# Binder workshop: an antibody Fv against PurS

The target is phosphoribosylformylglycinamidine synthase subunit PurS from Bacillota bacterium.

Target sequence: MKFQGKIKIKLRPSILDPHAHATMKVLQTQGYSNVESLLIGKFMEVVVEAPSLEEAENLIHLLCQEVLTNPIMEDYELEVREV

Starting antibody, heavy and light chains, each numbered sequentially: VH: QVQLVQSGAEVKKPGASVKVSCKASGYTSTIYIAHWVRQAPGQGLEWMGWILTYLDLKNYAQKFQGRVTMTRDTSISTAYMELSRLRSDDTAVYYCARIAIKFDGRWIKVMAYWGQGTLVTVSS VL: DIQMTQSPSSLSASVGDRVTITCRASQSISDFLNWYQQKPGKAPKLLIYAASNLQSGVPSRFSGSGSGTDFTLTISSLQPEDFATYYCQQDGALPYTFGQGTKVEIK

Computed backbone of the complex, before any changes:
């Protein structure tokens, strides 16, 4: 059976993101001084073969924990569905 | 309730290889990460690497790169660790451990399940 | 590699004592710090994960705290079954590394 995992990956709140910081500076220079925050993250979609939804979720969690993210720097959210 | 049962103690000569097995039972998923950790007599714990059993993905600690091989046989729910070119300072108890995924405001991994250990003695 | 340094290396204590063990990482590991108990001839047993979360089945006299580089395991009232060696371990970066251990002995 095939399953699609949708993964939202973002820096943990305590981590300074230089790209987001630089983009905020540009926005403020352009007159958008009322922009209060900016978060830039990654979105991944993976398709895996697994025997069940539960096993697919487990597999994709293991990939996130060991391969797809840096756990010190990043948090992730996962949604899995059959395709 | 996952149980990890490891192969029995082994005595080896320097230069030989050893292959330790770790069989999972009670929880029948074929998709897991097995970690291998060793402990020399009277010493602390040393991480050796991990294998993801479903996709044949592996990561070895640099210290063991070139001497360790981690494999699996999913048909019998067993992970293997082979250490080659053994030396006397490879004398240790070798443990397998398995990851559980927990949620605590975010998703985290823990090494919650451990095998009983396998003593490997390297002596002439 | 992230070096994990435990303090003290050993201690002697009496039943009922409050015991505190510290662990320091050579660089920030956020809260990716686990504590294990190990008795002679046995596999390590997970006590605390993610710095402060008590593993299922572990008595509430065990607690963990800290974040970043400095972490503490506390046993609020030492029991006879708590005489063991305790290890901290980081799992925020590969290779995973353990502290050298703290042996807790009866006084």
């Amino acid at each position: 059976m095939k399953f699609q995992g949708k993964i939202k990956i973002k820096l943990r709140p305590s981590i300074l993101d230089p790209h987001a910081h630089a983009t905020m500076k540009v926005l403020q220079t352009q007159g958008y001084s009322n922009v209060e925050s900016l978060l830039i993250g990654k979105f991944m979609e993976v398709v895996v073969e697994a025997p069940s939804l539960e096993e697919a979720e487990n597999l994709i969690h293991l990939l996130c924990q060991e391969v797809l993210t840096n756990p010190i720097m990043e948090d992730y959210e996962l949604e899995v569905r059959e395709v | 309730q996952v149980q990890l049962v490891q192969s029995g103690a082994e005595v080896k000569k320097p230069g030989a290889s050893v292959k330790v097995s770790c069989k999972a039972s009670g929880y029948t998923s074929t998709i897991y990460i097995a970690h291998w950790v060793r402990q020399a007599p009277g010493q602390g714990l040393e991480w050796m690497g991990w294998i993801l059993t479903y996709l044949d993905l592996k990561n070895y600690a640099q210290k063991f790169q070139g001497r360790v091989t981690m494999t699996r046989d999913t048909s019998i729910s067993t992970a293997y660790m082979e250490l080659s070119r053994l030396r006397s300072d490879d004398t240790a108890v070798y443990y397998c451990a398995r990851i559980a995924i927990k949620f605590d405001g975010r998703w985290i991994k823990v090494m919650a399940y451990w095998g009983q250990g396998t003593l490997v003695t390297v002596s002439s | 590699d992230i070096q994990m340094t435990q303090s003290p290396s050993s201690l002697s204590a009496s039943v009922g004592d409050r015991v505190t063990i510290t662990c320091r990482a050579s660089q920030s590991i956020s809260d990716f710090l686990n504590w294990y108990q190990q008795k002679p001839g046995k596999a390590p047993k997970l006590l605390i994960y993610a710095a402060s979360n008590l593993q299922s089945g572990v008595p509430s006299r065990f607690s963990g705290s800290g974040s970043g580089t400095d972490f503490t395991l506390t046993i609020s009232s030492l029991q006879p079954e708590d005489f063991a060696t305790y290890y901290c371990q980081q799992d925020g970066a590969l290779p995973y590394t353990f502290g050298q251990g703290t042996k807790v002995e009866i006084k």

Nobody has measured binding here; every structure and every effect described below is the output of a structure prediction model.

## Light CDR-L3

### Step 1

Problem: The starting design is the first reference. After the light L94H swap in CDR-L3, is predicted binding to the target going down?

Solution: No, with light L94H it is predicted to stay level, and the reference is kept. L94 only grazes target E66. H94 packs against E66 and hydrogen-bonds to it, as a polar ring can. Why these extra contacts bring no predicted gain is not clear from the model.

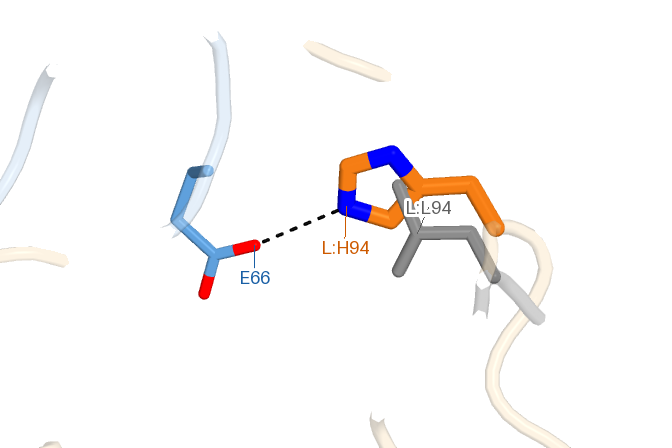
Light L94H beside target E66, with the old side chain in gray, the new one in orange and the target in blue. In every panel, a dashed line is a polar contact in that particular model; the discussion ignores those that don't recur across predictions.

## CDR-H1, CDR-H2 and CDR-L1

### Step 2

Problem: Would the heavy S29V + heavy I33P + light F32D variant bind the target weaker than the reference, or stronger?

Solution: Much weaker, most likely, so heavy S29V + heavy I33P + light F32D is dropped. In the reference, heavy S29 hydrogen-bonds to target E55, heavy I33 packs on L62 and E66, and light F32 packs on P71 and I72. The model finds no settled placement for any of the three replacements. One plausible contributor is light D32, which brings a charge to a spot where the target offers nonpolar P71 and I72, but the step cannot separate the three swaps.

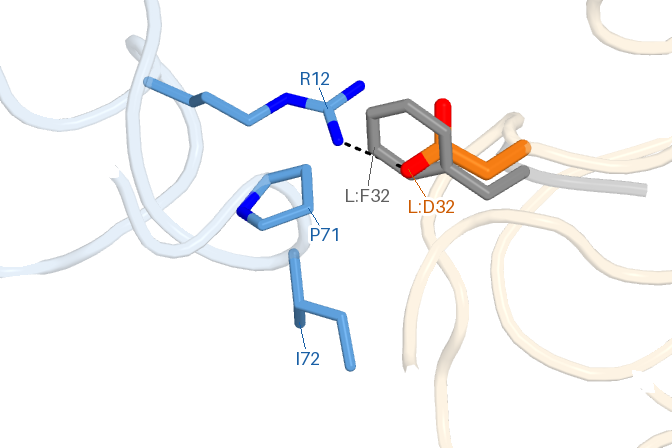
Light F32D, shown with target R12, P71 and I72.

### Step 3

Problem: How would binding to the target shift if the binder took on heavy Y32R + heavy Y54R + heavy L57V, one swap in CDR-H1 and two in CDR-H2?

Solution: It would likely weaken by a large margin with heavy Y32R + heavy Y54R + heavy L57V, and the reference stands. Y54 is the main contact at stake: its side chain hydrogen-bonds to the backbone of target E49 and packs on E49 and L59. Y32 and L57 have only marginal contact, with L62 and L63. None of the new residues is placed reliably, so the contacts cannot say which swap does the harm. Losing the aromatic ring of Y54 may be part of it.

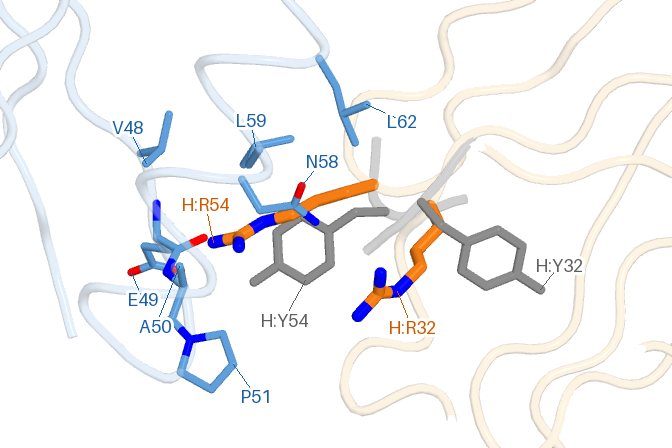
Heavy Y54R and heavy Y32R, laid onto the earlier design's pose, near target V48, E49, A50, P51, N58, L59 and L62.

### Step 4

Problem: Does the light S30Y swap in CDR-L1 make this binder a weaker predicted binder of the target?

Solution: Not weaker, just equivalent by prediction; light S30Y is not carried forward. S30 hydrogen-bonds to target R12, whereas the larger Y30 packs on R12 and I72. Elsewhere, heavy K109 gains a salt bridge with target E66 while light D31 loses its own with R12. These gains and losses may roughly cancel.

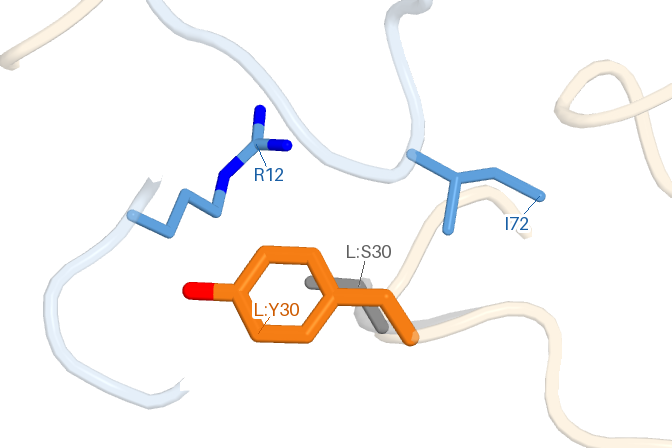
Light S30Y, shown with target R12 and I72.

## CDR-H1 and its neighbours

### Step 5

Problem: If heavy S29E + heavy R106H + heavy I108V is introduced, touching CDR-H1 and CDR-H3, does predicted binding go down?

Solution: Yes, it is predicted to drop with heavy S29E + heavy R106H + heavy I108V, and the reference remains. S29 gives up its hydrogen bond to target E55, and R106 its packing on D75; I108 had little to lose. None of the three new side chains holds a steady contact. Heavy I31 also loses a backbone hydrogen bond to N58. A likely factor is that E29 sets a negative charge near the negative E55, though the swaps are not tested apart.

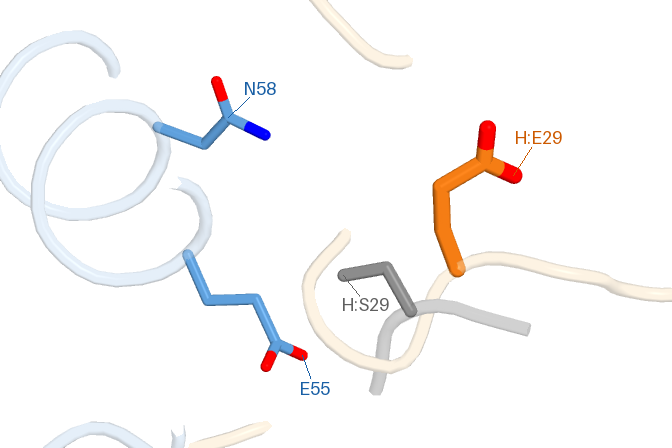
Heavy S29E, shown with target E55 and N58.

### Step 6

Problem: After the heavy S29L swap, is predicted binding to the target going down?

Solution: No, it is predicted to go up instead, and heavy S29L becomes part of the reference. The serine's hydrogen bond to target E55 disappears, and L29 packs on E54, E55 and N58. Heavy I31 adds a backbone hydrogen bond to E55, while L52 loses packing on L62 and Y54 on L59. The larger side chain probably helps by covering more of the target here.

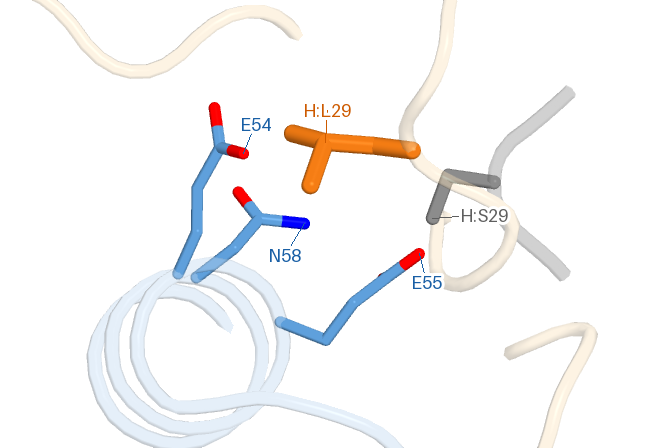
Heavy S29L, shown with target E54, E55 and N58.

### Step 7

Problem: Would the heavy L29F + heavy I31Y + light S30R variant bind the target weaker than the new reference, or stronger?

Solution: Probably neither; heavy L29F + heavy I31Y + light S30R is predicted roughly equal and is left out. F29 packs on the same target residues as L29: E54, E55 and N58. Y31 keeps packing on L59 but loses the contacts I31 made with E55 and N58. Light R30 gains a salt bridge with target D75, yet sits near R12, a like charge, and light D31 loses its salt bridge with R12. The mixed charge effects may offset one another.

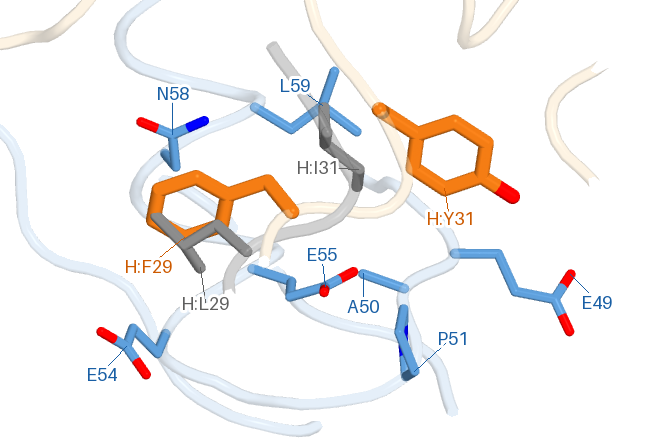
Heavy I31Y and heavy L29F, near target E49, A50, P51, E54, E55, N58 and L59.

### Step 8

Problem: How would binding to the target shift if the binder took on heavy T30H + heavy I33F + light G92F?

Solution: It would likely weaken with heavy T30H + heavy I33F + light G92F, so the reference is unchanged. T30 hydrogen-bonds to target E55 through both backbone and side chain, and H30 holds no steady contact. F33 still packs on L62 and E66, as I33 does, and light F92 packs on I72. Three contacts vanish elsewhere: heavy W50 and light Y96 with E66, and light S30 with R12. The lost polar contacts may explain the drop, but no single swap can be blamed.

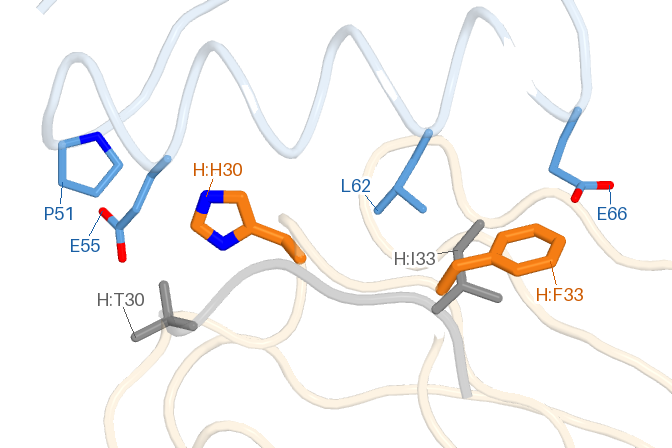
Heavy I33F and heavy T30H, shown with target P51, E55, L62 and E66.

## CDR-L3 and CDR-H3

### Step 9

Problem: Does the light L94R swap make this a weaker predicted binder of the target?

Solution: Not weaker, just equivalent in the prediction, so light L94R is not adopted at this step. L94 has no steady contact in this reference. R94 forms a salt bridge with target E66 and hydrogen-bonds to its backbone, as its positive charge allows. The contacts do not explain why this adds nothing overall.

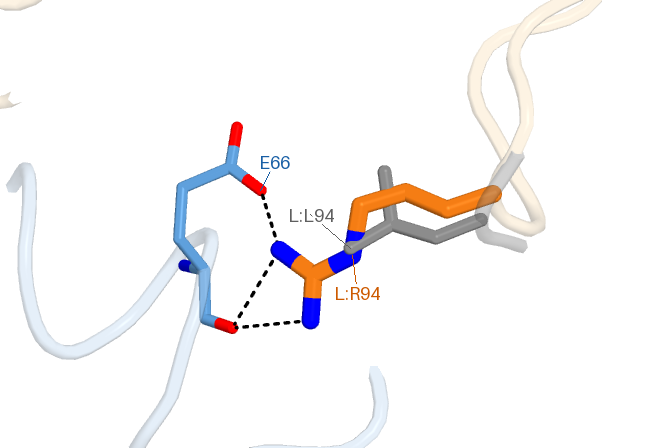
Light L94R beside target E66.

### Step 10

Problem: If heavy A112D is introduced near the end of CDR-H3, does predicted binding go down?

Solution: No, it is expected to hold steady with heavy A112D, and the reference stays. Neither A112 nor D112 has a steady contact with the target, which probably accounts for the small effect.

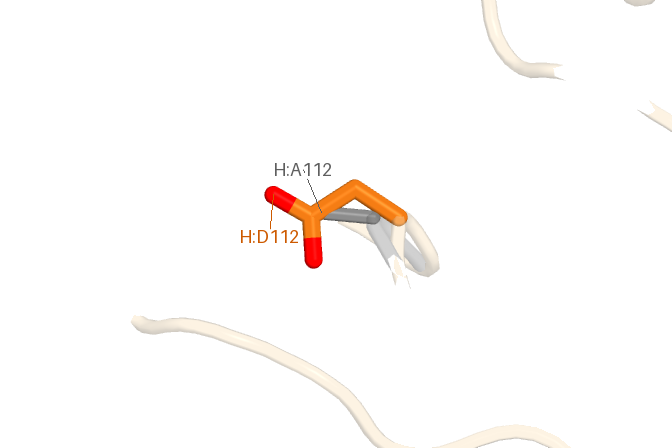
Heavy A112D, with no target residue close enough to be drawn.

### Step 11

Problem: After the heavy I99T swap in CDR-H3, is predicted binding to the target going down?

Solution: No, it is predicted to stay level with heavy I99T, and the swap is not kept. T99 is smaller and more polar than I99, but still packs on target L62. Heavy L52 also gains packing on L62, and light Y96 on E66, which may make up for the smaller side chain.

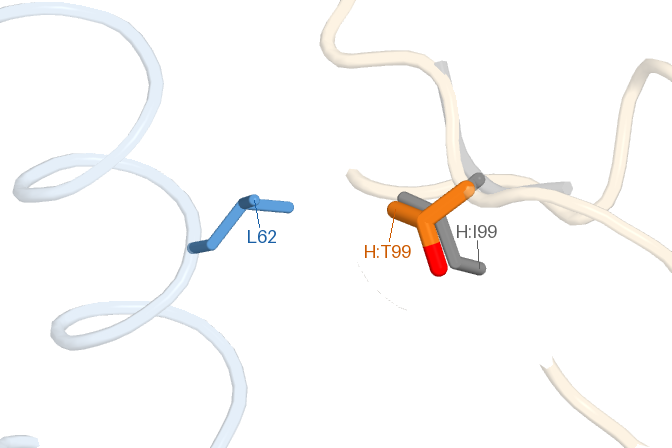
Heavy I99T beside target L62.

## CDR-L1, with CDR-L3 and CDR-H3

### Step 12

Problem: Would the light F32L variant bind the target weaker than the reference, or stronger?

Solution: Stronger, most likely, and light F32L joins the reference. L32 packs on target P71 and I72 just as F32 does, so the direct contacts alone do not explain the gain. Around it, heavy R106 packs on R12, light S30 packs on I72, and heavy K109 gains a backbone hydrogen bond to Q65. Perhaps the smaller nonpolar side chain lets its neighbours settle better.

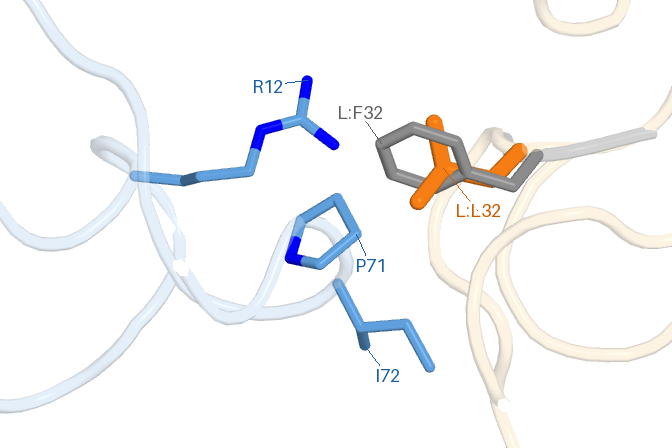
Light F32L, shown with target R12, P71 and I72.

### Step 13

Problem: How would binding to the target shift if the binder took on heavy A100Y + light D31E + light L94R?

Solution: It would probably strengthen, and heavy A100Y + light D31E + light L94R is carried forward as a set. Y100, like A100, has no steady target contact. E31 keeps the salt bridge with target R12, as expected when the negative charge is kept. R94 again pairs with E66, a swap predicted to be neutral alone in an earlier reference. Heavy W50 gains a hydrogen bond to E66, while K109 loses its packing there. The gain belongs to the combination; nothing here isolates its source.

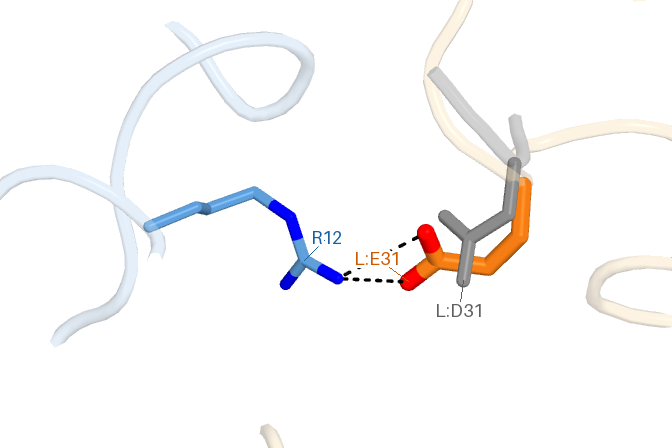
Light D31E beside target R12.

### Step 14

Problem: Does heavy Y32L + light I29L + light Y96K make this a weaker predicted binder of the target?

Solution: Yes, a much weaker binder by prediction, so heavy Y32L + light I29L + light Y96K is rejected. The first two positions graze target L62 and I72 both before and after. Light Y96 packs on E66 and hydrogen-bonds to it; K96 has a salt bridge with E66 instead. Light R94 loses its salt bridge with E66, and heavy W50 its hydrogen bond. Two positive side chains may be competing for one glutamate, though the swaps came together.

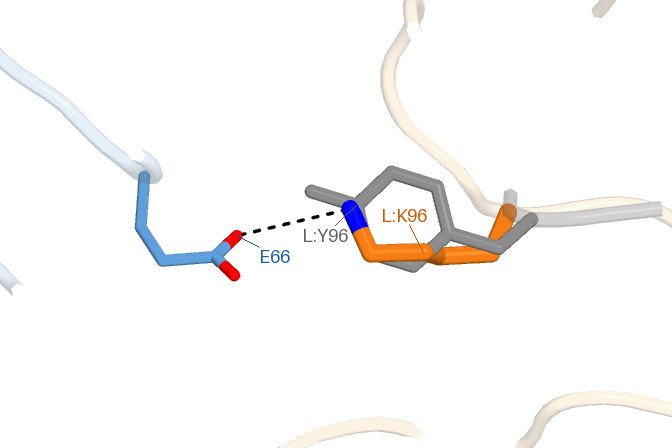
Light Y96K beside target E66.

### Step 15

Problem: If heavy I108R is introduced in CDR-H3, does predicted binding go down?

Solution: No, it is predicted to hold steady with heavy I108R, and the reference does not change. Both I108 and R108 only brush target Q65, so a small effect is unsurprising. Heavy R106 gains packing on D75, while I101 loses packing on Q65.

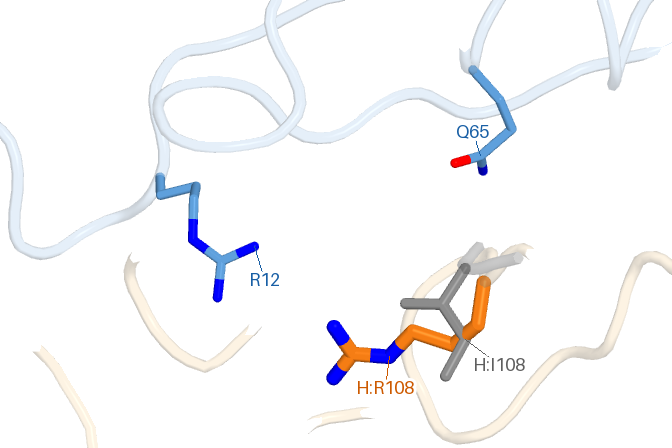
Heavy I108R, shown with target R12 and Q65.

The best design is therefore the reference from step 13, carrying heavy S29L, light F32L, heavy A100Y, light D31E and light L94R. It is predicted to bind far better than the starting design.

Final antibody, heavy and light chains: VH: QVQLVQSGAEVKKPGASVKVSCKASGYTLTIYIAHWVRQAPGQGLEWMGWILTYLDLKNYAQKFQGRVTMTRDTSISTAYMELSRLRSDDTAVYYCARIYIKFDGRWIKVMAYWGQGTLVTVSS VL: DIQMTQSPSSLSASVGDRVTITCRASQSISELLNWYQQKPGKAPKLLIYAASNLQSGVPSRFSGSGSGTDFTLTISSLQPEDFATYYCQQDGARPYTFGQGTKVEIK

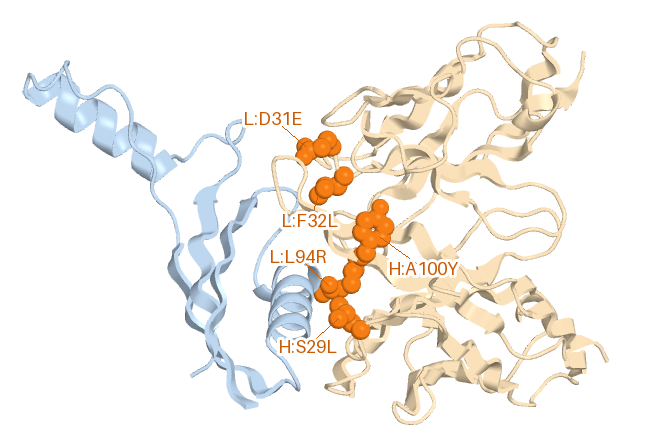
The whole final complex, with the target pale blue, the binder pale orange and the side chains that differ from the start as orange spheres.

## What this target wants from a binder

The predictions favor a nonpolar centre on the heavy chain. I33, L52, L55, I99 and I101 pack around target L59 and L62; L52, L55 and I101 were never swapped, so their importance is inferred from contacts alone. Position 99 tolerates threonine.

At heavy 29, the predictions favor leucine over serine. Phenylalanine looks tolerable within a group, while glutamate, also tested in a group, is a doubtful choice beside E54 and E55. Keeping heavy T30 and Y54 looks prudent, since the groups that replaced them fell, though neither was tested alone.

On the light chain, position 32 favors a nonpolar side chain, leucine above phenylalanine; aspartate appeared only in a group that failed. An acid at position 31 suits target R12. Position 30 accepts varied side chains without a predicted gain.

Target E66 favors polar or positive partners, but more charge is not always better: light R94 is neutral alone, and the group with light Y96K fell sharply. Keeping Y96 beside R94 is the safer reading. Heavy 108 and 112, with little or no contact, offer little to gain from the swaps tried.